# Fitting a minibinder to a bacterial GntR-type helix-turn-helix domain

How can a small helical protein cover a surface where methionine, tyrosine and proline lie among positive charges and hydrogen-bonding groups? It must bury the greasy parts without leaving polar neighbors short of partners. That is the problem posed by this site on a bacterial HTH gntR-type domain-containing protein.

Target sequence: MILTIDSHSGVPVYRQIMNQIRQQVLTEQLKEGEQIEHVRNLAGRLKVNPMTVSKAYGYLEMEGILKRQRGIGLFIAKIEKSEKRRLKMEMLEKSMKRLVLLAIQMGLEEEEAGDLFLKYYRIYNSREGVLEE

Starting minibinder, 70 residues: EELSDEEMIEEFKEFLKDMAKILRDKYGYDPKTIREILKDFLEDDLDAFGEDVAEKRFKYFDEFFSYLEQ

A model of the two together, with the target as the first chain:
């Protein structure tokens, strides 16, 4: 699990941790049933207070992203397909709004912006298949 | 985020209240069920805190739920 903390972003560190873990679960970089790092280990590696990590993990558990196995730790929860789709779309919509606003500011017409999206969708979708060994 | 031991305890108190409120309001759990859920949380994180901080967290936890379950 790779997390990047930006103490100058204006976003509280625990929320940065939550957002990055949630995204990695929804994109299946963290898979259902995987054990997430213990609070002590993650806090030490990130050089943040263990209460900050504990807080982030607790909220993720309440959201259903993490599931606790008593005496062992926290694991990536099973998320129902419909709920997972909803969460993915919510995240994508937020990013898409920011992208569309930028495209408009740069003077792209609707068709040009659409073509640009499809161009890179095809590039990265094809590239991923070609680069597998 | 660097926190003193005292700041960690105050963060824990606010966190515990917030988590209990979520479990009650969003999920409809009673205080005994909330206590069991959050006790597992505290026990699993025990080794991440110094002994003094860990003892103070459990002390506040017990006091909070003794009051809440009345």
């Amino acid at each position: 699990m790779i997390l990047t903390i930006d103490s100058h972003s204006g976003v509280p560190v625990y929320r940065q941790i939550m957002n990055q873990i949630r995204q990695q679960v929804l994109t299946e970089q963290l898979k259902e049933g995987e054990q997430i790092e213990h609070v002590r280990n993650l806090a030490g590696r990130l050089k943040v207070n263990p209460m900050t990590v504990s807080k982030a993990y607790g909220y993720l558990e309440m959201e259903g992203i993490l599931k606790r196995q008593r005496g062992i730790g926290l694991f990536i929860a099973k998320i129902e397909k419909s709920e997972k789709r909803r969460l993915k779309m919510e995240m994508l919509e937020k990013s898409m709004k920011r992208l569309v606003l930028l495209a408009i500011q740069m003077g792209l017409e609707e068709e040009e912006a659409g073509d640009l999206f499809l161009k890179y969708y095809r590039i990265y979708n094809s590239r991923e298949g070609v680069l597998e060994e | 985020e660097e926190l003193s031991d005292e700041e960690m305890i105050e963060e824990f108190k606010e966190f515990l209240k917030d988590m209990a409120k979520i479990l009650r309001d969003k999920y409809g759990y009673d205080p005994k069920t909330i206590r069991e859920i959050l006790k597992d949380f505290l026990e699993d994180d025990l080794d991440a805190f110094g002994e003094d901080v860990a003892e103070k967290r459990f002390k506040y936890f017990d006091e909070f739920f003794s009051y809440l379950e009345q």

However plausible they look, all structures and binding effects here are computed, not measured. Each step edits the working design, the best binder so far, and only predicted improvements carry forward.

## Step 1

Q: Is Glu1Asn/Phe41Tyr predicted to raise, lower or preserve binding?

A: Preserve it, so neither edit is kept. At the binder's tip, Asn1 gives up hydrogen bonds to target Asn49 and Thr52. In helix 2, Tyr41 retains the ring's contacts and adds hydrogen bonding to target Ser54. Loss and gain may cancel, or both may be small.

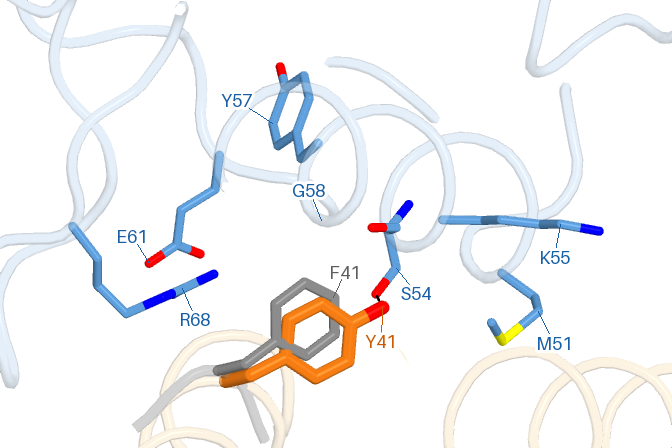
Phe41Tyr, with the old side chain gray, the new one orange, and target residues including Ser54, Gly58 and Arg68 blue. Dashes in these pictures mark polar contacts in a single prediction; a bond that most other predictions lack is treated as absent in the text.

## Step 2

Q: Up, down or flat: predicted binding after Phe49Trp?

A: Far down. Binder Phe49, in a loop, rests against target Pro50 and Met51. The variant has no reliable bound structure, so we can only infer that the larger indole fits this patch poorly.

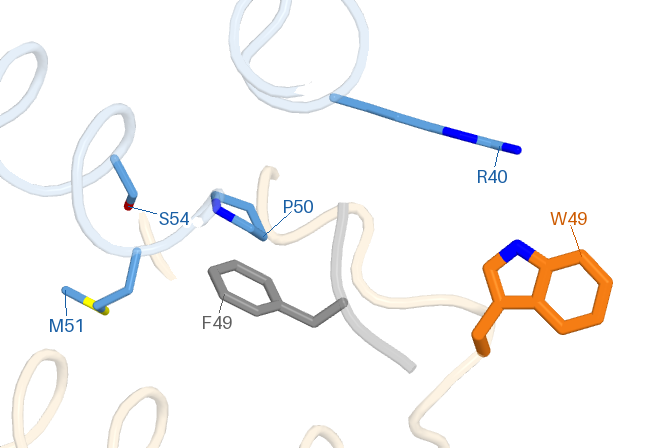
Phe49Trp laid onto the earlier pose, near target Pro50 and Met51.

## Step 3

Q: How does Asp44Ala/Arg57Gln change computed affinity?

A: It lowers it. In helix 2, Ala44 cannot make aspartate's salt bridge to target Arg68, and binder Phe41 trades target Ser54 and Arg68 for Glu61. Binder Arg57, in helix 3, only grazes the target, so the lost bridge is the likelier cause.

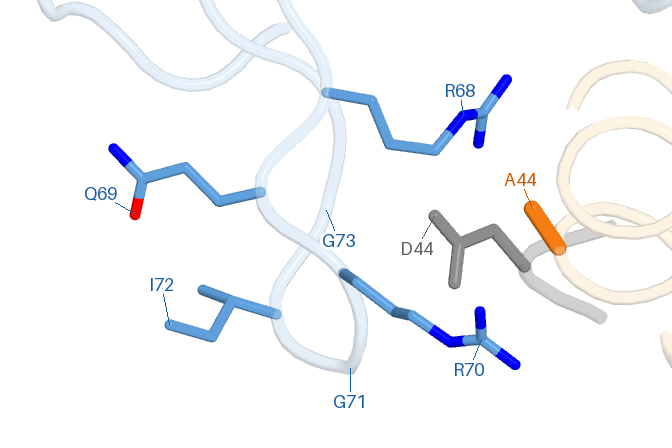
Asp44Ala beside target Arg68 through Gly73.

## Step 4

Q: Is the Asp44Gln/Asp47Ser variant predicted to be the better binder?

A: No, predicted far worse, and its placement is uncertain. Helix 2 loses the acid paired with target Arg68 and another that brushes target Arg40. Neutral side chains may be poor substitutes opposite these arginines.

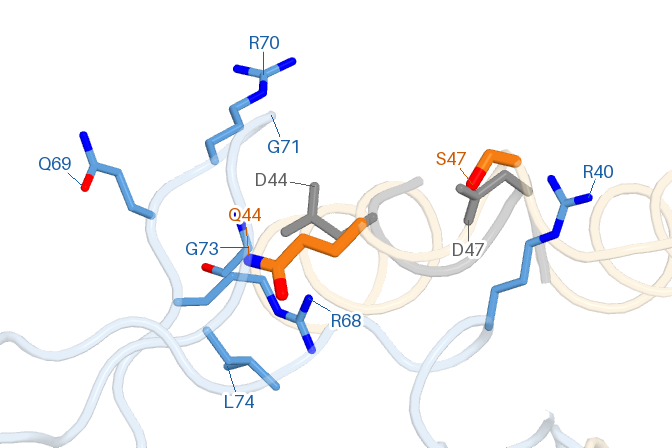
Asp44Gln/Asp47Ser laid onto the earlier pose, near target Arg40 and Arg68.

## Step 5

Q: Does Phe15Met/Arg57Glu raise, lower or preserve modelled binding?

A: Lowers it. From binder helix 1, Phe15 spans target Met51, Lys55, Gly58 and Tyr59, whereas methionine reaches only Lys55. Losing the broad ring plausibly hurts, though the charge reversal at binder position 57, on the fringe of the interface, may contribute.

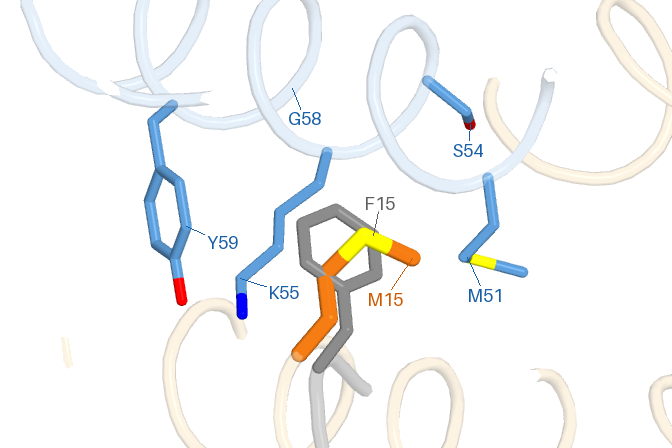
Phe15Met among target Met51, Lys55, Gly58 and Tyr59.

## Step 6

Q: Up, down or flat: expected binding after Asp18Met/Ala48Leu?

A: Sharply down, with no dependable model of the complex. Binder Asp18, in helix 1, hydrogen-bonds to target Tyr59, a job methionine does poorly. Binder Ala48, in helix 2, nestles against target Val39 and Arg40, where leucine may lack room. Either edit could be responsible.

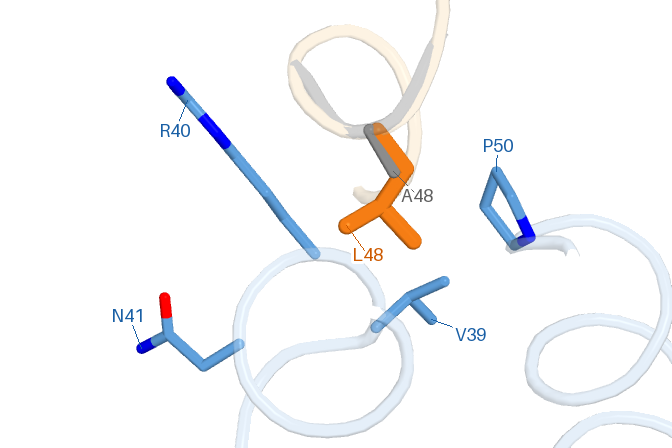
Ala48Leu laid onto the earlier pose, near target Val39 and Arg40.

## Step 7

Q: How does Met19Leu change predicted affinity?

A: It raises it, and Leu19 joins the working design. This helix 1 residue stays against target Tyr59 and Met62 while losing touch with Gly58. The contacts do not explain the gain; perhaps leucine, being less flexible, settles on the hydrophobic patch at lower cost.

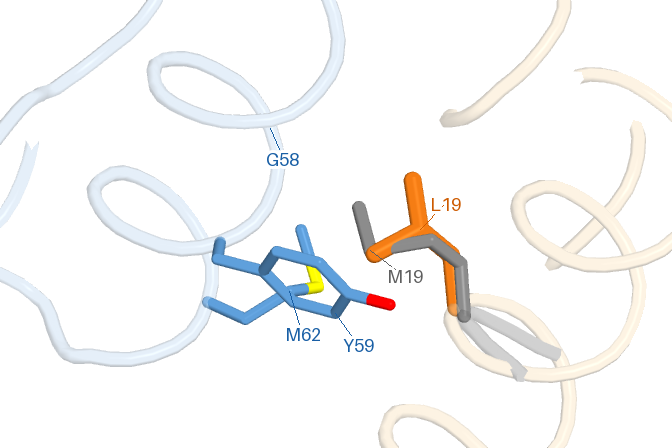
Met19Leu facing target Gly58, Tyr59 and Met62.

## Step 8

Q: Is the Met8Lys/Asp47Ser variant predicted to be the better binder?

A: No, predicted much worse, and it cannot be placed reliably. Binder Met8, in helix 1, leans on target Asn49, while binder Asp47 forms a salt bridge with target Arg40 in the working design. Removing that acid and adding a lysine both seem ill suited to a site rich in positive charge.

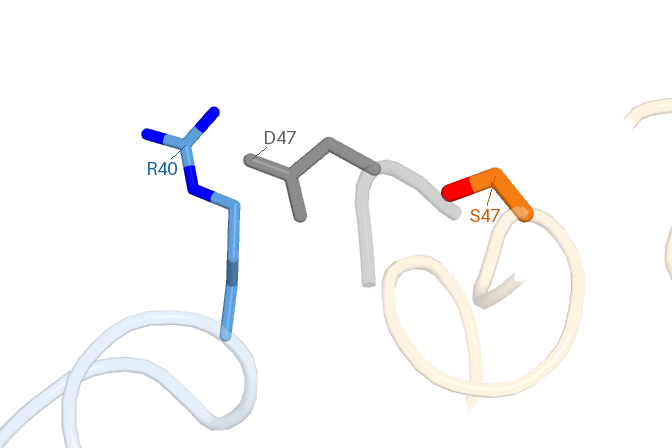
Asp47Ser laid onto the earlier pose, beside target Arg40.

## Step 9

Q: Is Glu11Met/Asp18Ile predicted to raise, lower or preserve binding?

A: Lower it greatly, leaving no trustworthy bound arrangement. In helix 1, Glu11 pairs with the charge of target Lys55, and Asp18 hydrogen-bonds to target Tyr59. Hydrophobic replacements presumably forfeit both interactions, though their separate costs are unknown.

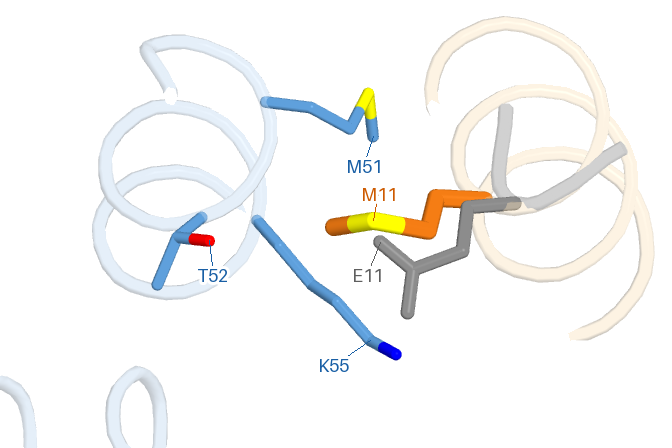
Glu11Met laid onto the earlier pose, near target Met51, Thr52 and Lys55.

## Step 10

Q: Up, down or flat: computed binding after Phe41Tyr/Asp44Gln?

A: Far down. Binder Tyr41 actually gains contacts, including hydrogen bonds to the target backbone at Ser54 and Gly58. Binder Gln44 still hydrogen-bonds to target Arg68, but the salt bridge is gone. Since tyrosine is tolerated in step 1, the missing charge is the stronger suspect. More contacts need not mean a better design.

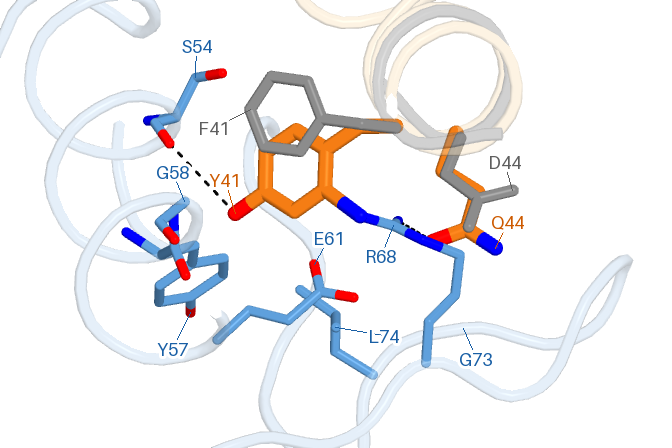
Phe41Tyr/Asp44Gln near target Ser54, Tyr57, Gly58 and Arg68.

## Step 11

Q: How does Leu19Tyr change modelled affinity?

A: It lowers it steeply. The tyrosine gains a hydrogen bond to target Glu61 but leaves target Tyr59, which also loses its close fit with binder Asp18. The bulky ring probably disturbs how helix 1 sits there.

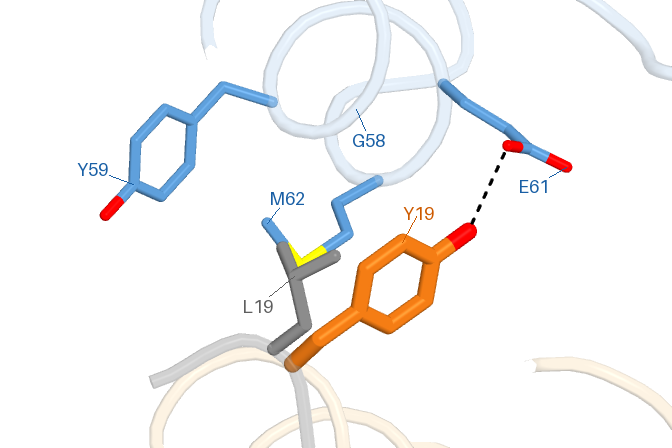
Leu19Tyr among target Gly58, Tyr59, Glu61 and Met62.

## Step 12

Q: Is the Ser4Thr variant predicted to be the better binder?

A: No, predicted comparable, so serine stays. Neither side chain at this binder loop position makes lasting contact with the target, so an extra methyl group presumably has little to act on.

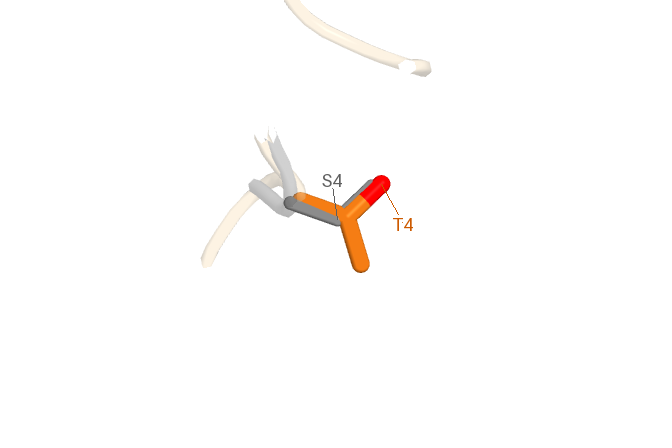
Ser4Thr, with no target residue near enough to draw.

## Step 13

Q: Does Met8Gln raise, lower or preserve expected binding?

A: Preserves it, and Met8 stays. Glutamine lies against target Asn49 as methionine does, and binder Glu11 gains some packing with target Lys55. Binder position 8 apparently accepts a neutral polar side chain of similar length.

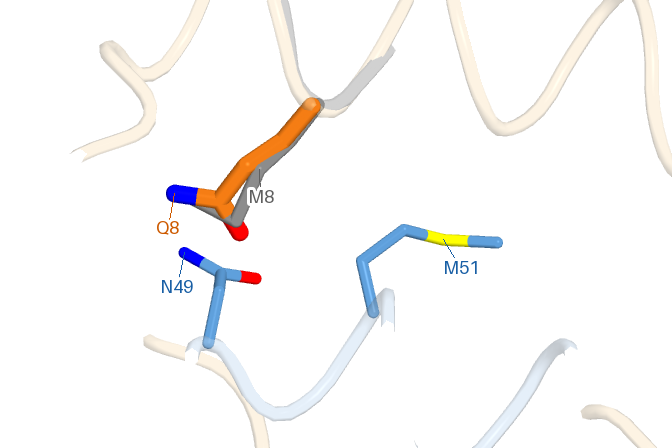
Met8Gln beside target Asn49 and Met51.

## Step 14

Q: Up, down or flat: predicted binding after Leu3Met/Phe15His?

A: Up, and both edits are kept. In the binder's opening loop, Met3 reaches target Met51 as well as Asn49. Binder His15 loses target Gly58 but holds Met51, Lys55 and Tyr59, and binder Glu1 gains a backbone hydrogen bond to target Lys47. A flat ring seems to preserve coverage that methionine loses in step 5, although neither edit can take sole credit.

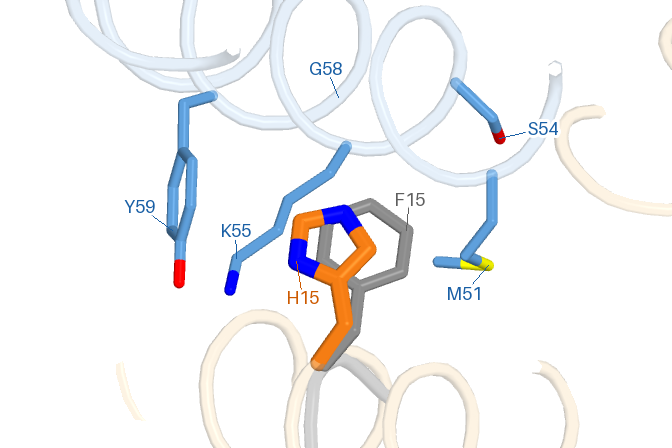
Phe15His among target Met51, Lys55 and Tyr59.

## Step 15

Q: How does Tyr27Met/Asp47Gly change computed affinity?

A: It lowers it severely, and no convincing complex emerges. Binder Tyr27, in helix 1, hydrogen-bonds to the backbone of target Met62, and methionine has no hydroxyl to offer. Glycine removes the acid near target Arg40 and may also loosen helix 2.

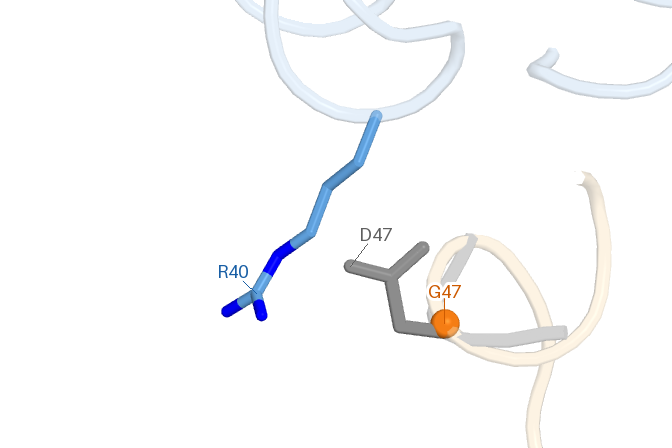
Asp47Gly laid onto the earlier pose, beside target Arg40.

## Step 16

Q: Is the Glu1Trp/Asp47Asn variant predicted to be the better binder?

A: No, predicted far worse. Binder Trp1 loses glutamate's contacts with target Val13, Lys47 and Thr52. Binder Asn47 skims target Arg40 as aspartate does, but without the charge. A new hydrogen bond from binder Lys26 to the target Met62 backbone does not compensate. Replacing Glu1 is tolerated in step 1, so tryptophan's bulk or the loss of Asp47 may matter more.

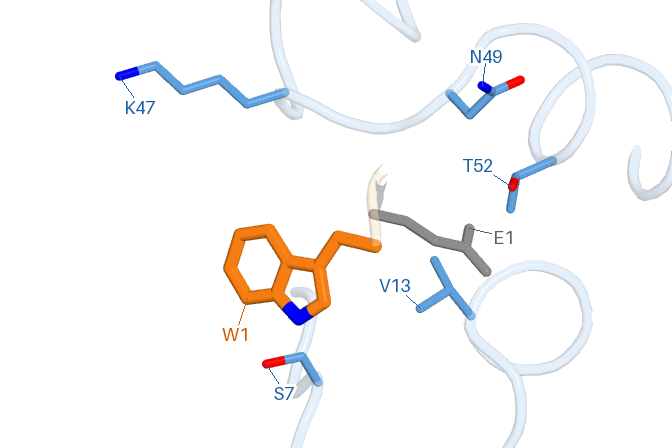
Glu1Trp near target Val13, Lys47, Asn49 and Thr52.

## Step 17

Q: Is Phe41Lys/Asp45Glu predicted to raise, lower or preserve binding?

A: Raise it, and both helix 2 edits enter the working design. Lys41 hydrogen-bonds to the side chain and backbone of target Ser54. The longer Glu45 keeps aspartate's hydrogen bond to that serine and now presses against it too, while binder Lys26 bonds to the target Met62 backbone. Together these gains may outweigh the repulsion between Lys41 and target Arg68.

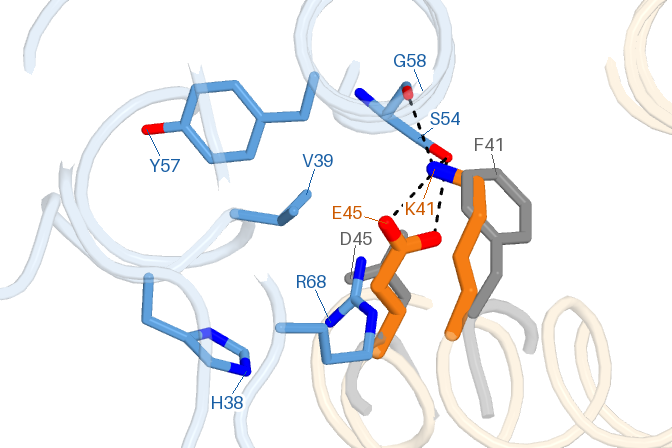
Phe41Lys/Asp45Glu near target Val39, Ser54 and Arg68.

## Step 18

Q: Up, down or flat: modelled binding after Tyr27Asn/Ala48Trp?

A: Down. The shorter Asn27 no longer reaches the target Met62 backbone. Trp48 gains a hydrogen bond to target His38 and covers Val39 and Ser54, but binder Glu45 loses its snug fit against that pair. The indole may crowd a useful neighbor, though either edit could cause the decline.

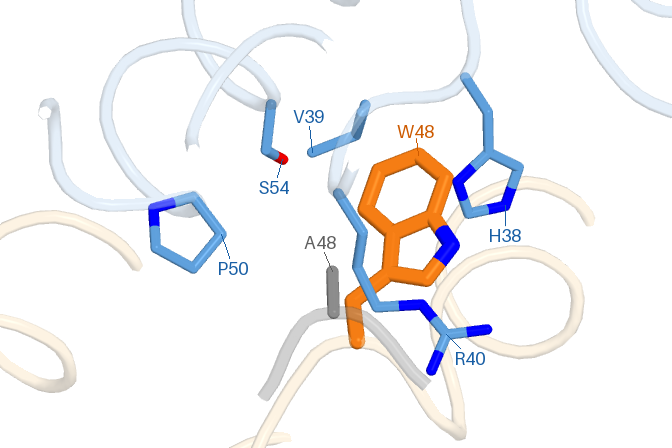
Ala48Trp among target His38, Val39, Arg40 and Ser54.

## The resulting design

The best design comes from step 17 and carries Leu3Met/Phe15His/Met19Leu/Phe41Lys/Asp45Glu. It is predicted to bind far better than the start, with a confidently modelled interface.

Final sequence: EEMSDEEMIEEFKEHLKDLAKILRDKYGYDPKTIREILKDKLEDELDAFGEDVAEKRFKYFDEFFSYLEQ

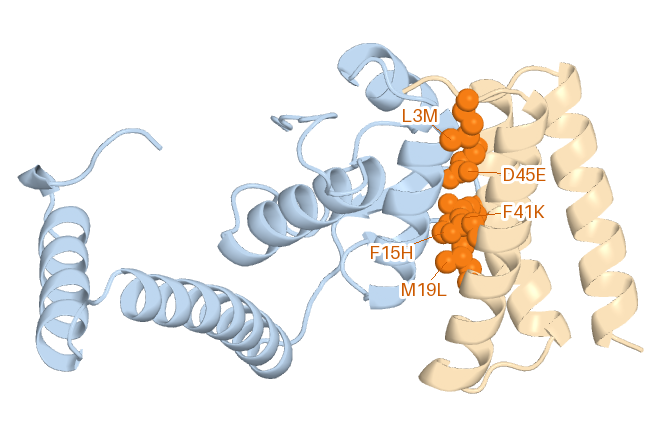
The final complex, with the target pale blue, the binder pale orange and the changed side chains as orange spheres.

## What this target wants

The predictions favor a hydrophobic center built from side chains of suitable size. Leucine at binder position 19 suits target Tyr59 and Met62, with binder Ile22 and Leu23 alongside. Target Met51 is covered by binder Met3, Phe12, His15 and Phe49, and a ring appears useful at position 15.

Around that center, the models favor binder acids: Glu11 for target Lys55, Asp18 for target Tyr59, Asp44 for target Arg68 and Asp47 for target Arg40. They also favor polar side chains with reach, namely binder Lys41 and Glu45 together at target Ser54, and binder Tyr27 at the target Met62 backbone. These preferences come from paired edits, so each one is an inference.

The clearest things to avoid, each a large predicted loss on its own, are tyrosine at binder position 19 and tryptophan at 49. Every variant that neutralizes Glu11, Asp18, Asp44 or Asp47, replaces Tyr27 or enlarges Ala48 also fares worse. Binder positions 4 and 8 accept modest, uncharged substitutions with no predicted gain.